# Mutating a helical minibinder against a Mobiluncus DUF2505 protein

A phenylalanine at the start of a helix, next to a loop bearing another, was the most distinctive residue of this site on a DUF2505 domain-containing protein from Mobiluncus. The binder was a helical minibinder of 85 residues. Every structure and outcome here was computed by a predictive model, and none was measured.

Target: MKLQESLDMKFTQTLVYSGSRAQVTEMLKNPEYYKKRWAALDDCAQVDLSLTENRIRVSSTVSVSAENLEQLANKLNSGLNLKVVEVWDLNQSGWVENGTMSGSMAGVPVKFSATMVANSGSIPQSDTEITLEGEVTCAIPFFAAGVERAVIKTIQNAFTKETAKADEFLL

Starting binder: SLEEELVDLAEKAADEAVGEADLEEVFRFIRLALVVIVVNSADDDDDDEKQRLIRRLERLRERLLRRFRRRRDDDDDDRRRRRRR

The predicted pose of the binder on its target:
Amino acid sequence: MKLQESLDMKFTQTLVYSGSRAQVTEMLKNPEYYKKRWAALDDCAQVDLSLTENRIRVSSTVSVSAENLEQLANKLNSGLNLKVVEVWDLNQSGWVENGTMSGSMAGVPVKFSATMVANSGSIPQSDTEITLEGEVTCAIPFFAAGVERAVIKTIQNAFTKETAKADEFLL
Amino acid sequence: SLEEELVDLAEKAADEAVGEADLEEVFRFIRLALVVIVVNSADDDDDDEKQRLIRRLERLRERLLRRFRRRRDDDDDDRRRRRRR
């Protein structure tokens, strides 16, 4: 089989949330947080949240459309649905500890996955650090490493912007 | 800009594309570039530069669709069925 080469690109990122692990856990159990997360892309994103005593599972379907893309978005609208699955395991205290996230979009040659670890930050009662070990898989044998950097930077910027949106839910 | 670099790469790849497999990869890359522009501009209002980049991608996509459709249109689908007597 002739490979359409996938390029696996890895990155690490630490995000700091202004809330205890308990507060971040309550945020991650709140379906309105996920709707806020996606609102700039899709104010009607589908969020399916499933909770057990030791696990949070959320599946989001996000239509990537933009009013500033009206001409092109109308021609491409049906093919730009982002799907993200996020799963958190809770520790014995009921707080987020370990997680995974994966994302993909049909017809776009990029997939994303990450493992996540939540720890208390510098001030344990006030801060939570989530460290992501992420991986991007690109099926673009025709293009060079510049695509790799662009995709990773876009994803890292999106995660950084996410912490700002979280503040509303941690107060 | 990051977005402009992706559009430049898409245009270059389209110029170098040979055959249907290459064209299909360029179509997939155009979608990637669009997603990058949309995600990076999601919190912004109007941005003339990003609108210009979107128009470049649309023009590129339309050129590629015409190349793809010409190959399909050379298939003489059954004009005889339309001329029944």

Each mutant was made from, and compared with, the best design so far, called the reference. All substitutions were in the binder.

## 1. E58V+R61Y

This pair on helix 3 was predicted to improve binding, and the mutant became the reference. V58 gave up the glutamate's salt bridge to target K75 but still touched target L72, while Y61 replaced arginine against target L76. Uncharged side chains may have suited these leucines better, though neither substitution was tested alone.

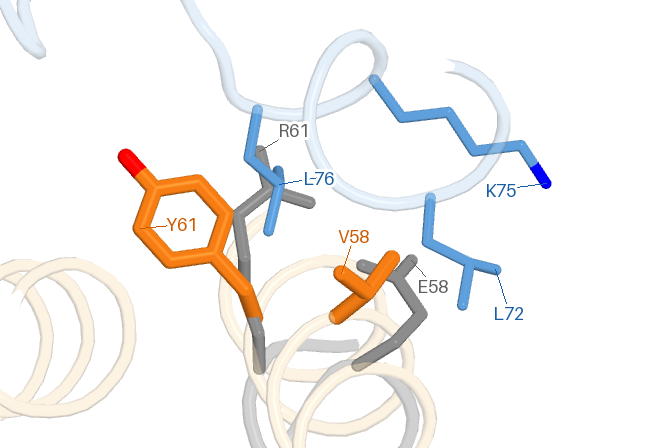
E58V+R61Y near target L72, K75 and L76, with old side chains gray, new ones orange and target residues blue. In every panel, a dashed line is a polar contact in that particular model; the description keeps to bonds found in a majority of the models.

## 2. E5D+A21E+L65E

The computed outcome was essentially unchanged, and the reference stayed. These positions, one on each helix, made no steady target contact before or after, which probably left room for acidic side chains.

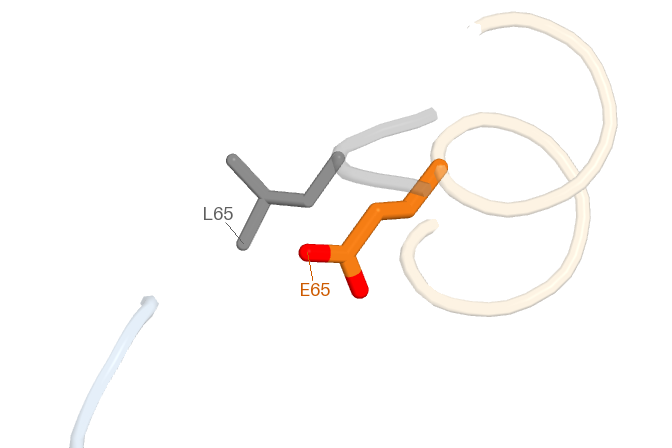
L65E, with no target residue close enough to be drawn.

## 3. R31K+V35I+V38L

These helix 2 substitutions were computed to be unfavorable and were dropped. R31 had hydrogen-bonded to the backbone of target S78, G79 and G107. K31 lay against target L76, L80 and V108 without those bonds, plausibly because an amine cannot span several carbonyls as a guanidinium can. I35 retained target L80 and M105, while L38 kept target L69 but lost V64.

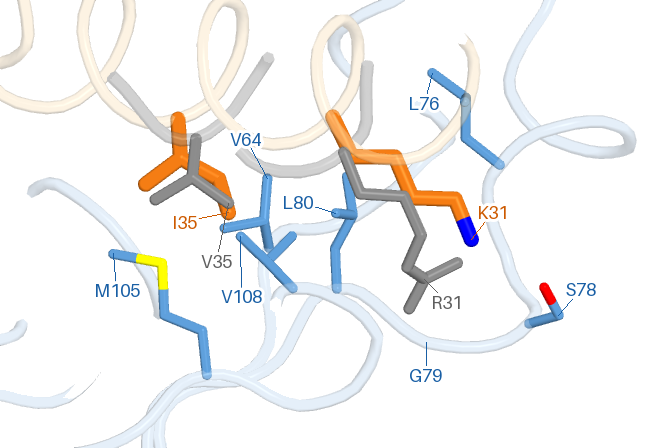
R31K+V35I among target residues including S78, G79, L80 and M105.

## 4. R31Q+L57Q

The mutant was predicted to impair binding and was set aside. The shorter, neutral Q31 touched target L76 and L80 but lacked the arginine's backbone hydrogen bonds. Position 57 on helix 3 had no steady target contact either way, making R31Q the likelier cause.

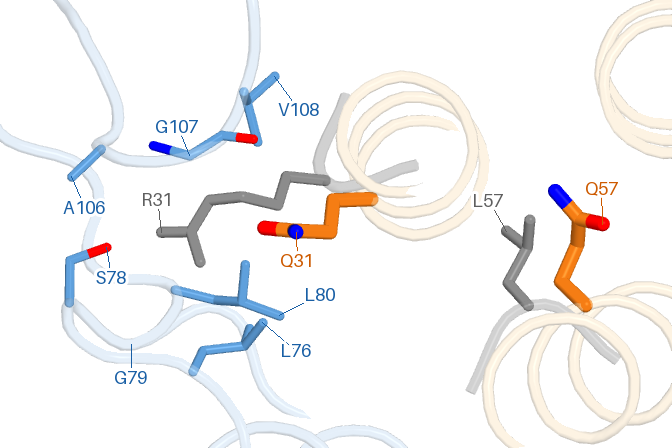
R31Q+L57Q with nearby target residues including L76, S78, G79, L80 and G107.

## 5. V26A+R28N+D43T

Together these were expected to hurt, so none was kept. On helix 2, A26 lost a faint contact with target F142, and N28 stayed against target P109. Loop residue 43 went from grazing target A40, K161 and K165 to grazing only K161. Binder R31 also lost its bond to target G79. These small shifts singled out no cause.

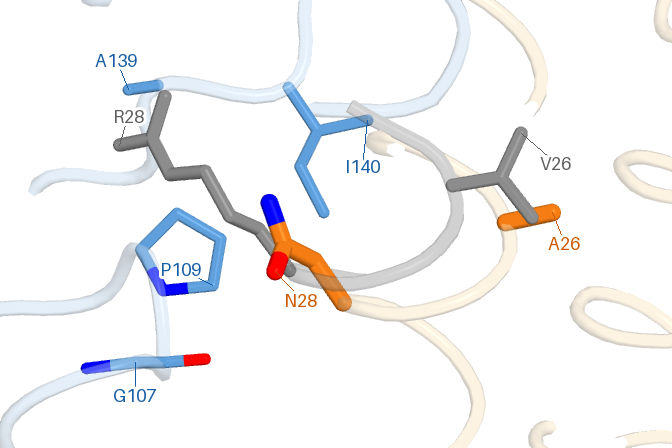
V26A+R28N beside target G107, P109, A139 and I140.

## 6. E25A+R28Q+L32V

A large improvement in binding was predicted, and this helix 2 mutant became the reference. A25 kept target P141 and exchanged F142 for F143. Q28 added target I140 to P109. V32 met target M105 and V147, where leucine had met V108, V110, F143 and V151. Elsewhere, binder A13, R31 and L34 gained target F143, V108 and L80, respectively. Smaller, uncharged side chains may have let the helix settle better on this hydrophobic surface, but the credit belonged to the set.

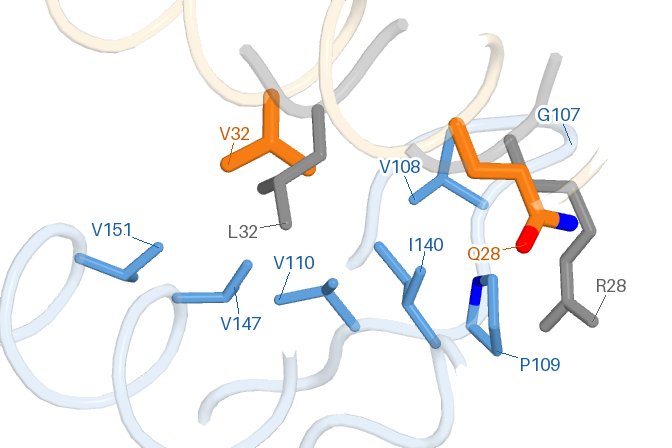
R28Q+L32V among target residues including P109, I140, V147 and V151.

## 7. L2M+L65E

This pair was predicted to be tolerated, without displacing the reference. On helix 1, methionine touched target A150 and K153 just as leucine had. Position 65 on helix 3 stayed peripheral, with glutamate brushing target N77 as well as K75.

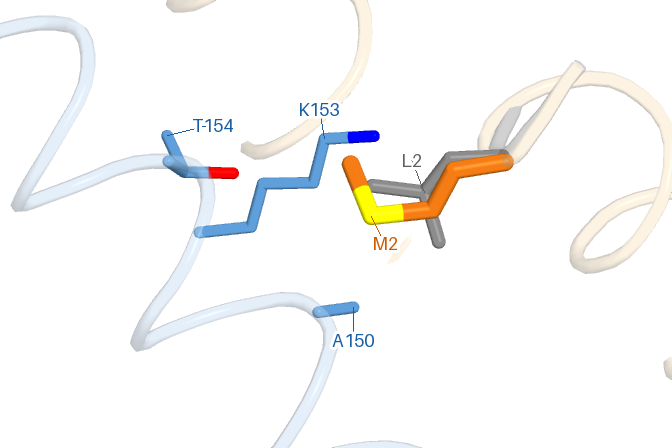
L2M beside target A150, K153 and T154.

## 8. L2M+A13V

Predicted binding hardly moved, and the reference stood. M2 again preserved the leucine's contacts, and V13, also on helix 1, met target F143 as alanine had. Binder D22 picked up target F142 to no evident benefit.

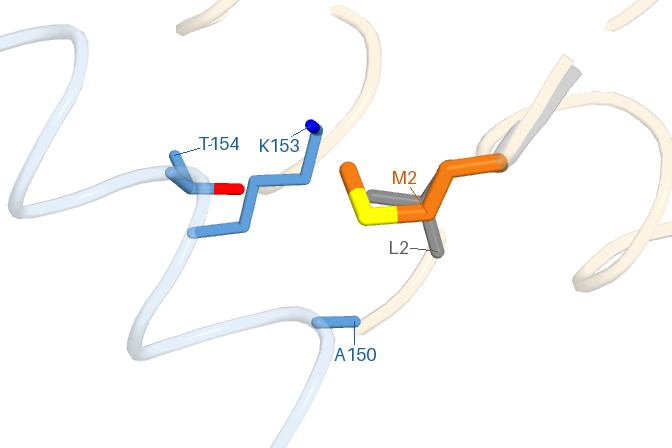
L2M facing target A150, K153 and T154.

## 9. A25F+N40H

These substitutions at opposite ends of helix 2 were predicted to be damaging and were discarded. F25 touched target P141 and F142 instead of P141 and F143, and binder Q28 lost target P109. H40 reached target N157 and still touched T154, but lacked the asparagine's hydrogen bond to it. Either the added bulk or the missing bond could have been responsible.

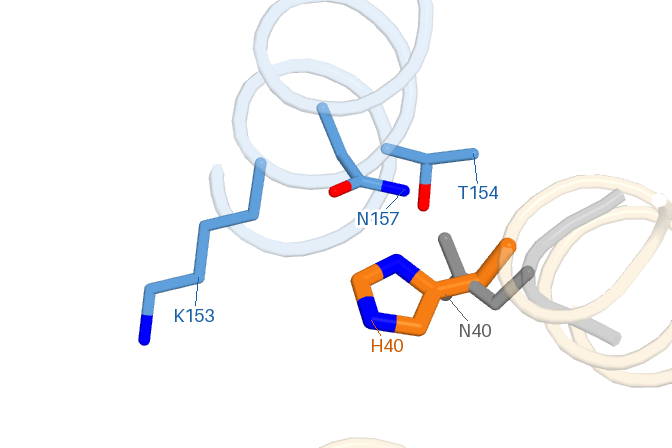
N40H near target K153, T154 and N157.

## 10. F29I+D43T

The combination was computed to be unfavorable and was not retained. F29, on helix 2, had rested against target F143 and V147. I29 traded V147 for I140, and binder A25 lost target P141 and F143. T43 replaced a salt bridge to target K165 with a hydrogen bond to K161. Losing the ring, the charge or both may have mattered.

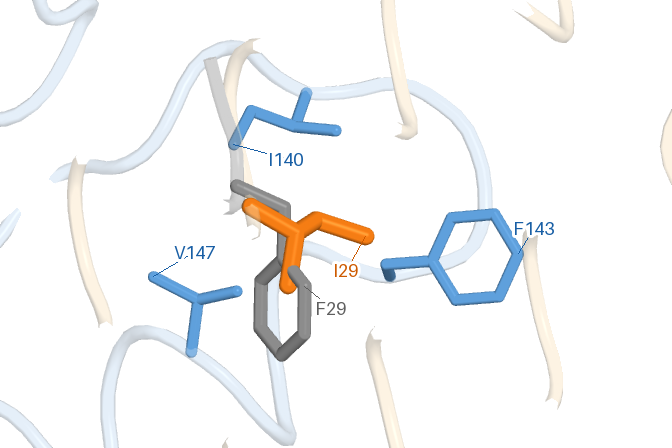
F29I beside target I140, F143 and V147.

## 11. Q28L+L65M

The predicted effect was neutral, leaving the reference in place. L28 added target V108 to P109 and I140, while M65 lost a marginal contact with target K75. The extra hydrophobic contact brought no apparent reward.

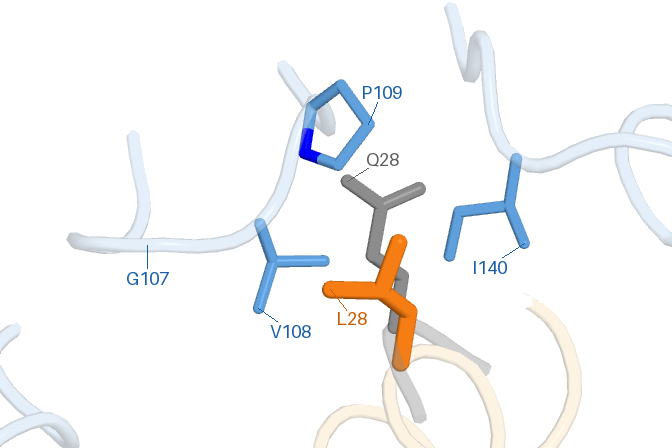
Q28L near target G107, V108, P109 and I140.

## 12. L9F+F29L

This exchange was expected to hurt and was not adopted. F9 on helix 1 touched target F143 as leucine had. L29 kept F143 but lost V147, and binder L34 and V35 both lost target L80. A ring at position 9 apparently could not compensate for removing the one at 29.

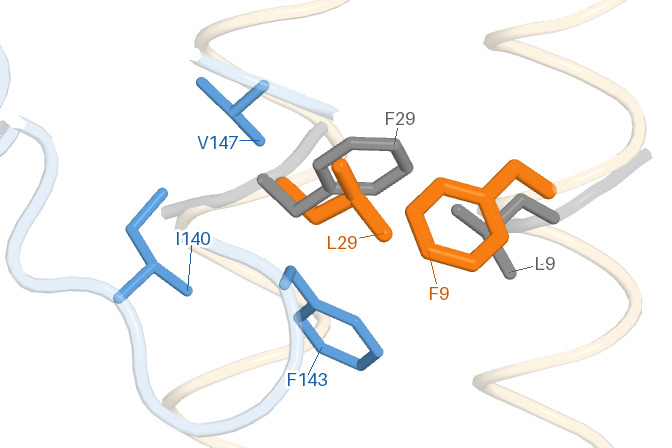
L9F+F29L near target I140, F143 and V147.

## 13. V26F+R31K

Binding was predicted to be impaired, and the reference was kept. F26 touched target F143, as valine had. K31 held the arginine's contacts with target L80 and V108, adding L76 and a hydrogen bond to S78. However, binder A25 lost target F143, and binder A42 lost target A40 and L41. The local gains did not explain the outcome; a shift along helix 2 might have.

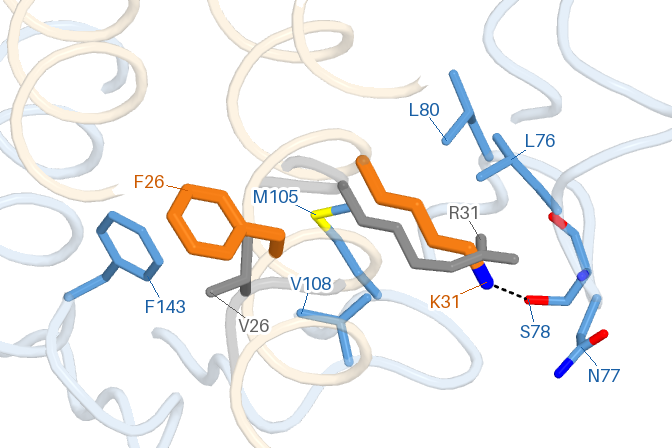
V26F+R31K among target residues including S78, L80, V108 and F143.

## 14. Q28R+F29R

This pair was predicted to be severely damaging and was abandoned. The model could not place the binder reliably, so no new contacts could be read. Earlier references had carried R28, which cast suspicion on F29R, a charge introduced where the ring had met hydrophobic target F143 and V147.

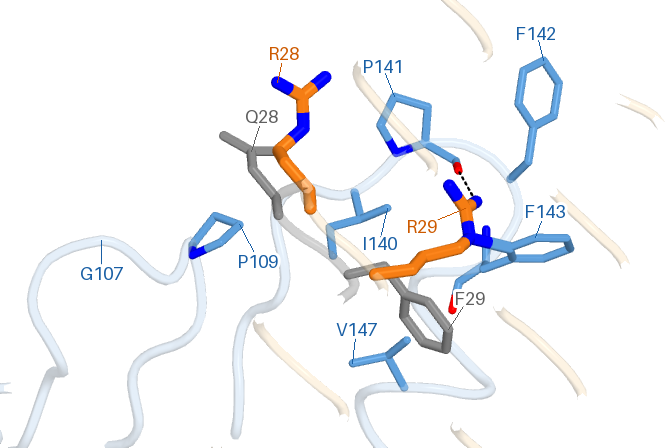
Q28R+F29R with target residues including P109, I140, F143 and V147.

## 15. F29H+L65A

The mutant was computed to be unfavorable and was not carried forward. H29 only skimmed target I140, F142 and V147, and no longer met F143. A65 made no steady contact, and binder D43 lost its salt bridge to target K165. Since other changes at 65 had been tolerated, the smaller, more polar ring at 29 was the probable cause.

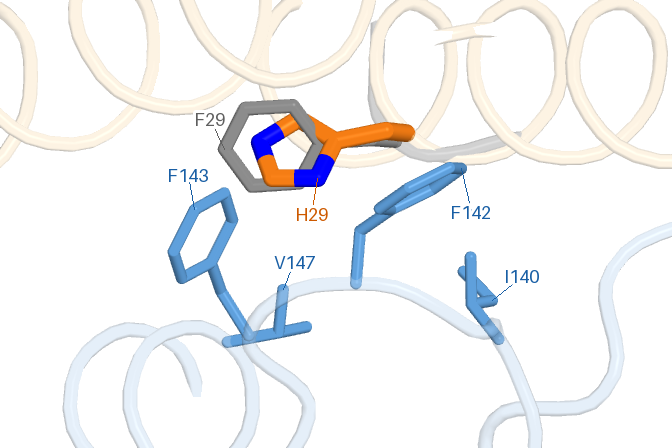
F29H near target I140, F142, F143 and V147.

## What the predictions favored

The best design was mutant 6, carrying E25A+R28Q+L32V+E58V+R61Y. Its interface was modelled with confidence, and it was predicted to bind far better than the start.

Final binder: SLEEELVDLAEKAADEAVGEADLEAVFQFIRVALVVIVVNSADDDDDDEKQRLIRRLVRLYERLLRRFRRRRDDDDDDRRRRRRR

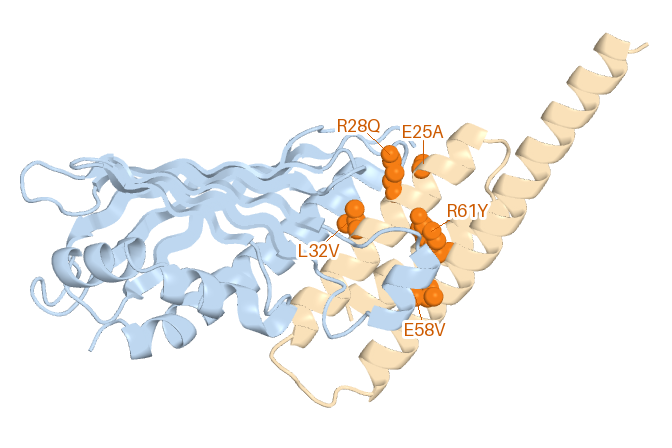
The final complex, with the target pale blue, the binder pale orange and side chains that differ from the start as orange spheres.

The predictions favored a largely hydrophobic helix 2, with F29 against target F143 and V147 and R31 beside target L80 and V108. Every mutant replacing either fared worse, although each carried other substitutions too. Small A25 and V32 with uncharged Q28 were favored as a set, and leucine was tolerated at 28. Binder L34, V35, V38 and V39 covered target L80, M105, V64, L69 and L41.

At the edges, the favored design used N40 to hydrogen-bond with target T154, acidic D43 and E62 to pair with target K165 and K75, and uncharged V58 and Y61 against target L72 and L76. Helix 1 supplied nonpolar contacts to target A150 and F143, accepting modest changes at 2 and 13, while position 65 was permissive.

The predictions argued most strongly against a charge at 29. More tentatively, they disfavored other replacements of F29 or R31, bulky rings at 25 or 26, and giving up the polar contacts of N40 or D43.